# Recognizing a helical surface on N-formylglutamate deformylase

A protein surface that mixes hydrocarbon with charge poses a double problem: a partner must fit the nonpolar side chains while accommodating polar groups that would otherwise be surrounded by water. The site studied here on N-formylglutamate deformylase was of this kind, a mostly helical surface where alanine, leucine and valine lay among glutamates and arginines.

Target sequence: MTLPWLTITRGEAPLLVSIPHTGTDLAGLEERLVSPWLGRKDADWWIEKLYDFAAGLGASVVRTAISRTIIDVNRDPSGASLYPGQATTGLCPIETFDGEPLYRDGEAPGADEIAERRAAYFEPYHAALAEELVRLRRAHAKVVLYDCHSIRSVIPRLFPGELPVFNLGTNSGASCDPHLQGLVMEIVAASGESHVVNGRFKGGWITRSLGRPEEGVHALQMELSCRGYMREPLGPVSGDDWPSAYDPEFAAPMRARLKTILRTALDWAREG

Starting minibinder, 72 residues: MTIDGVIELMREAFPGNKELERVMAAAKTEDEKIEASRRFLEKEMGTENGFPARLAMIPLTVAARQYEAARR

The binder met the target mainly through its fourth helix, with additional contacts from its first helix and amino terminus. In each round, a script introduced a mutation into the running best. Every structure was computed, and every verdict on binding was drawn from those models without any measurement.

## Round 1: R65I

R65I was classified by the prediction as strongly affinity-reducing. On binder helix 4, R65 had rested against target A119 and formed a salt bridge with target E123. Isoleucine kept the A119 contact but had no charge to offer the glutamate, which probably accounted for the loss. The starting design remained the running best.

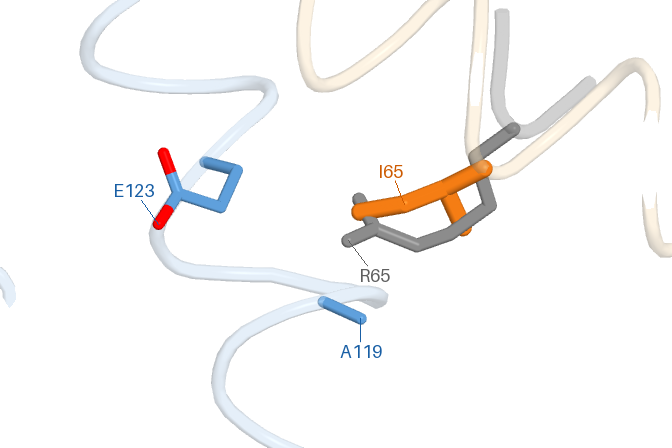
R65I, with the old side chain in gray, the new one in orange, and target residues A119 and E123 in blue. Dashes in these pictures mark polar contacts in a single prediction; the text follows the consensus of the predictions, so the two can differ.

## Round 2: F51M

F51M gave what was predicted to be a far poorer binder than the running best. The ring of F51, also on helix 4, had nestled against target L210, R212, E215 and V217. With methionine, the binder could not be placed reliably, so there were no new contacts to compare. A flexible chain may have been a poor substitute for a flat, rigid ring, and the mutation was dropped.

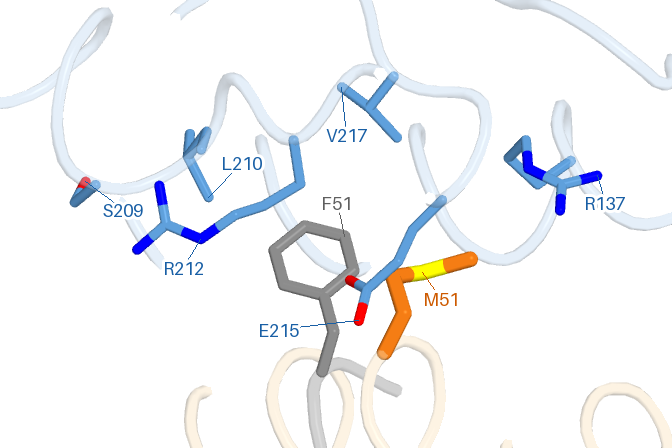
F51M, shown with target L210, R212, E215 and V217.

## Round 3: F51Y

With F51Y, predicted affinity improved greatly over the running best. Tyrosine preserved the ring's contacts with target L210, R212, E215 and V217 and added a hydrogen bond to the backbone of L210. The gain plausibly came from adding a directional polar interaction without giving up any packing. Y51 was carried forward.

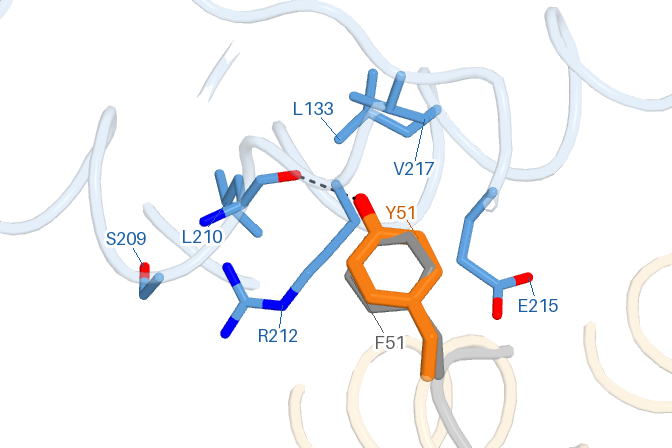
F51Y among target S209, L210, R212, E215 and V217.

## Round 4: P59A

P59A, within helix 4, had an essentially neutral influence on modelled binding. Proline had lain against target A127 and E131, whereas alanine only grazed A127, and binder V62 gained a contact with that same residue. Alanine generally suits a helix better than proline does, which may have offset the reduced packing at position 59. The mutation was not kept.

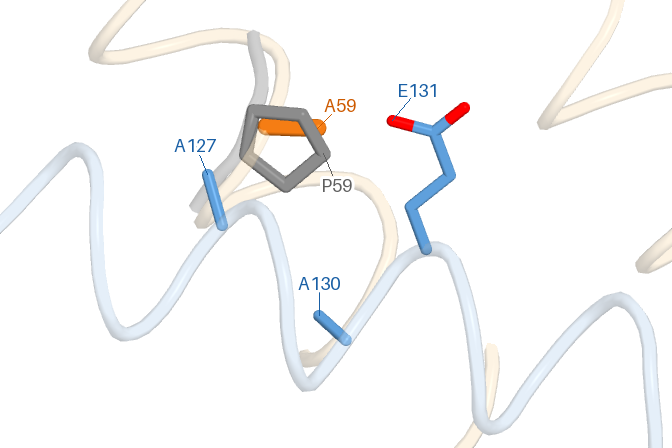
P59A opposite target A127, A130 and E131.

## Round 5: P59V

The prediction classed P59V as affinity-enhancing. Valine retained proline's contacts with target A127 and E131 and also reached A130. Nearby, binder I58 gained a contact with target A130, as did binder V62 with target A127.

Alanines leave room on a helix surface for a partner's side chains, and branched valine appeared to fill this space better than proline or alanine had. The running best now carried F51Y/P59V.

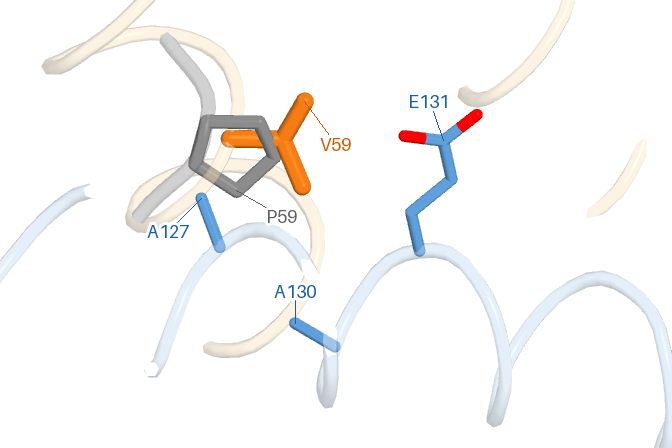
P59V opposite target A127, A130 and E131.

## Round 6: R54E

R54E yielded a binder expected to be far poorer than the running best. On helix 4, R54 had donated a hydrogen bond to the backbone of target S209 while lying close to the positive charge of target R212. Glutamate exchanged this arrangement for a salt bridge with R212, and binder Y51 lost its packing against target L210.

The new charge pair looked favorable on its own and did not explain the result. The disturbance at Y51 was a possible cause. R54 stayed.

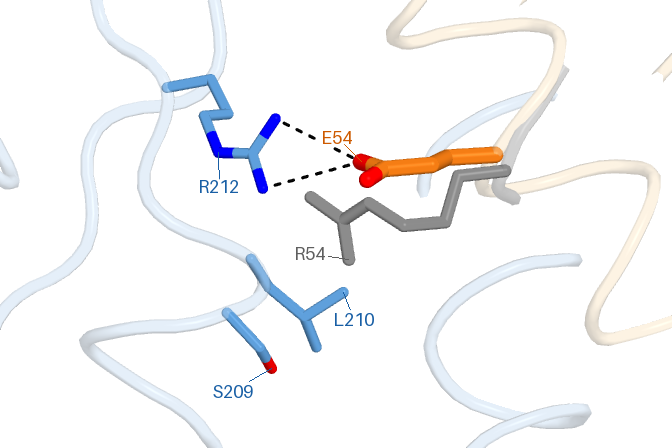
R54E beside target S209, L210 and R212.

## Round 7: L55I

With L55I, computed affinity diminished relative to the running best. Leucine on helix 4 had touched target A130 and V134, but isoleucine reached only A130, and binder V62 lost its contact with target P124. These isomers are similarly hydrophobic, so shape was the likely cause: leucine branches farther from the backbone and carries its bulk farther out. L55 was retained.

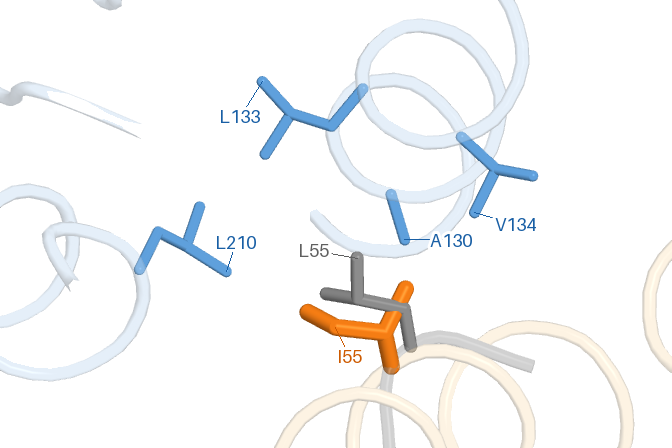
L55I with target A130, L133, V134 and L210.

## Round 8: Y51W

Y51W strongly disfavored binding to the target in the model. Tryptophan still met target R212, E215 and V217, but it lost both the packing against L210 and the hydrogen bond to that residue's backbone. Aromatic character alone seemed insufficient, perhaps because the larger indole could not sit as the six-membered ring had. The running best was unchanged.

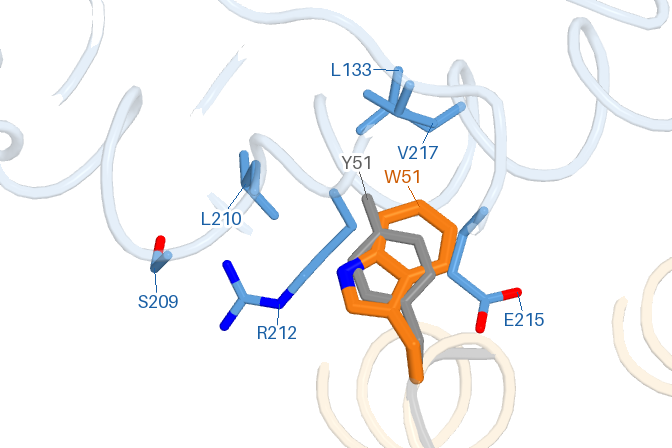
Y51W among target L210, R212, E215 and V217.

## Round 9: R65Y

R65Y was classified computationally as affinity-reducing. Tyrosine maintained the contact with target A119 and gave up the salt bridge to E123, just as isoleucine had. That such differently shaped neutral residues both fell short suggested that the positive charge mattered here. Arginine was kept.

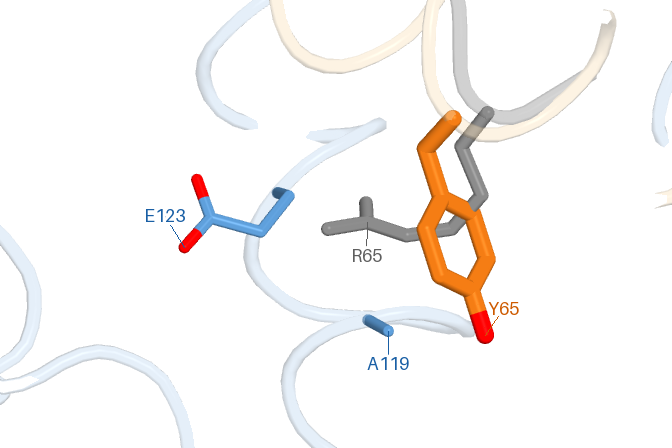
R65Y beside target A119 and E123.

## Round 10: Y51Q

Y51Q was predicted to make a much poorer binder than the running best. Glutamine kept the hydrogen bond to the target L210 backbone and the contacts with R212, E215 and V217, and it added a backbone hydrogen bond with E215. Binder R54 also gained a salt bridge to target E215, and binder L55 a contact with target L133.

Packing against L210, however, was lost along with the ring. The extra interactions apparently could not replace it, implying that tyrosine's value lay in ring and hydroxyl together. Y51 remained.

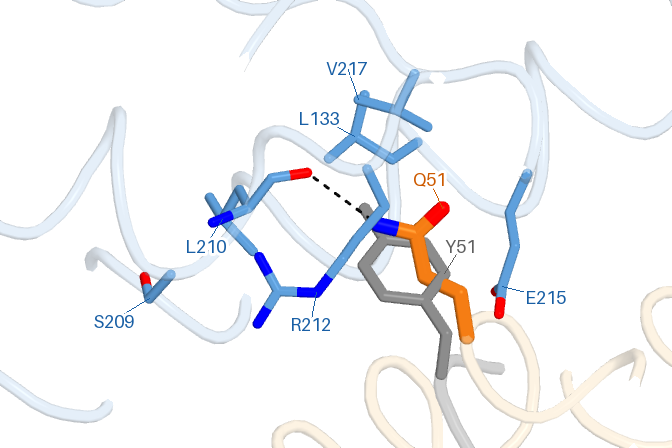
Y51Q with target L133, L210, R212, E215 and V217.

## Round 11: L55N

With L55N, expected affinity fell far below that of the running best. Asparagine touched target A130 but no longer V134, and binder I58 lost its own contact with A130. Besides giving up packing, the mutation set a polar amide against a hydrocarbon surface, where it probably paid for shedding water without gaining hydrogen bonds. It was discarded.

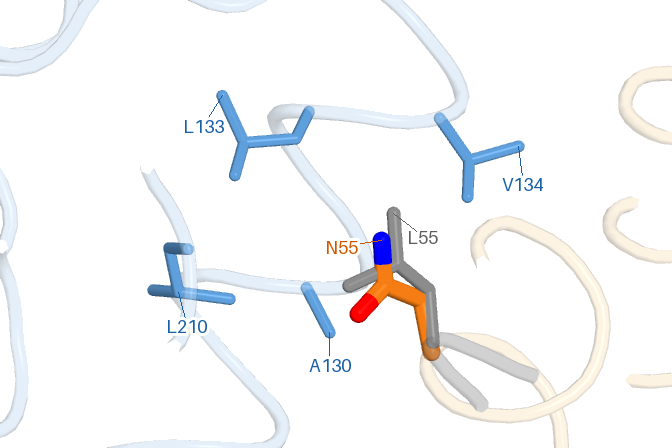
L55N with target A130, L133, V134 and L210.

## Round 12: E12R

E12R, in binder helix 1, had little influence on predicted binding. In the running best, E12 only brushed target V134 and R138, and arginine did the same. Tolerance of a charge reversal near R138 suggested a peripheral position, with any charge interaction screened by water. E12 was left in place.

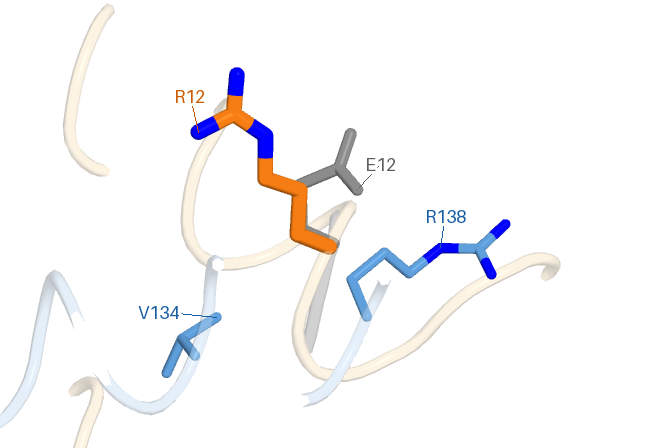
E12R near target V134 and R138.

## Round 13: L9D

The model placed L9D in the strongly affinity-reducing class. Leucine on helix 1 had leaned on target E131 and V134. Aspartate kept the V134 contact and formed a salt bridge with target R138, but it also brought negative charge close to E131. Repulsion and the cost of desolvating a carboxylate probably outweighed the new ion pair. L9 was retained.

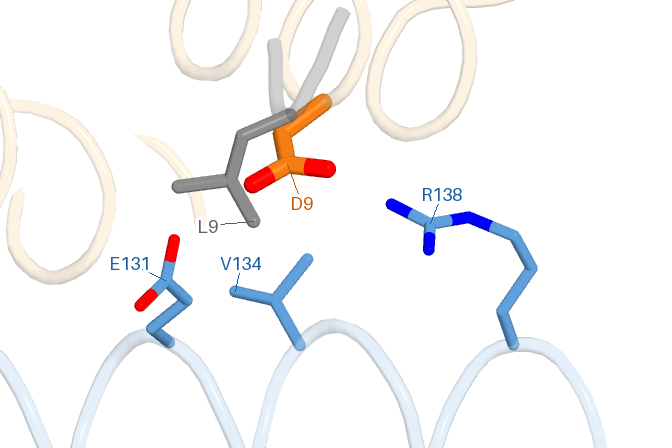
L9D with target E131, V134 and R138.

## Round 14: R54M

R54M gave a binder predicted to be on par with the running best. Methionine made only glancing contact with target S209 and L210, while binder L55 gained a contact with target L133. The hydrogen bond to S209 and the like-charge approach to target R212 both disappeared, and their effects may have cancelled. Loss of that hydrogen bond was therefore unlikely to be the whole explanation for R54E. The running best kept R54.

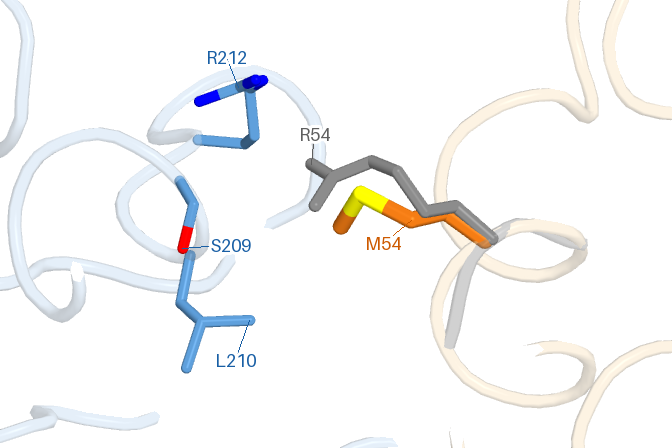
R54M beside target S209, L210 and R212.

## What the target asked of a binder

The best design overall was F51Y/P59V, which had a confidently modelled interface and was predicted to bind far better than the starting design.

Final sequence: MTIDGVIELMREAFPGNKELERVMAAAKTEDEKIEASRRFLEKEMGTENGYPARLAMIVLTVAARQYEAARR

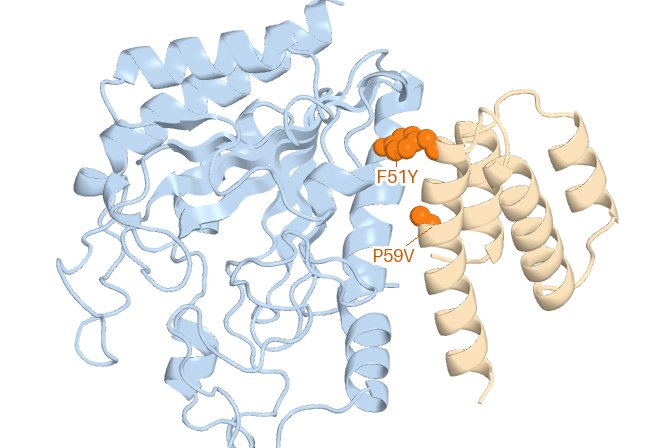
The final complex, with the target in pale blue, the binder in pale orange, and the side chains introduced by F51Y/P59V as orange spheres.

Binder helix 4 carried most of the interface. At position 51, the predictions favored tyrosine, which both packed against target L210 and hydrogen-bonded to its backbone. In the middle, they favored leucine at 55 and valine at 59, which joined binder I58 and V62 in covering the surface around target A127, A130 and V134. At position 65, they favored arginine paired with target E123, and on helix 1, nonpolar leucine over aspartate at 9. There was some latitude at position 12, which tolerated arginine, and at 54, which tolerated methionine.

The predictions disfavored methionine, tryptophan or glutamine at 51, isoleucine or asparagine at 55, the neutral replacements tried at 65, and acidic residues at 9 or 54. New salt bridges did not rescue mutations that sacrificed nonpolar packing. The predicted gains came from side chains that preserved their existing contacts and added to them.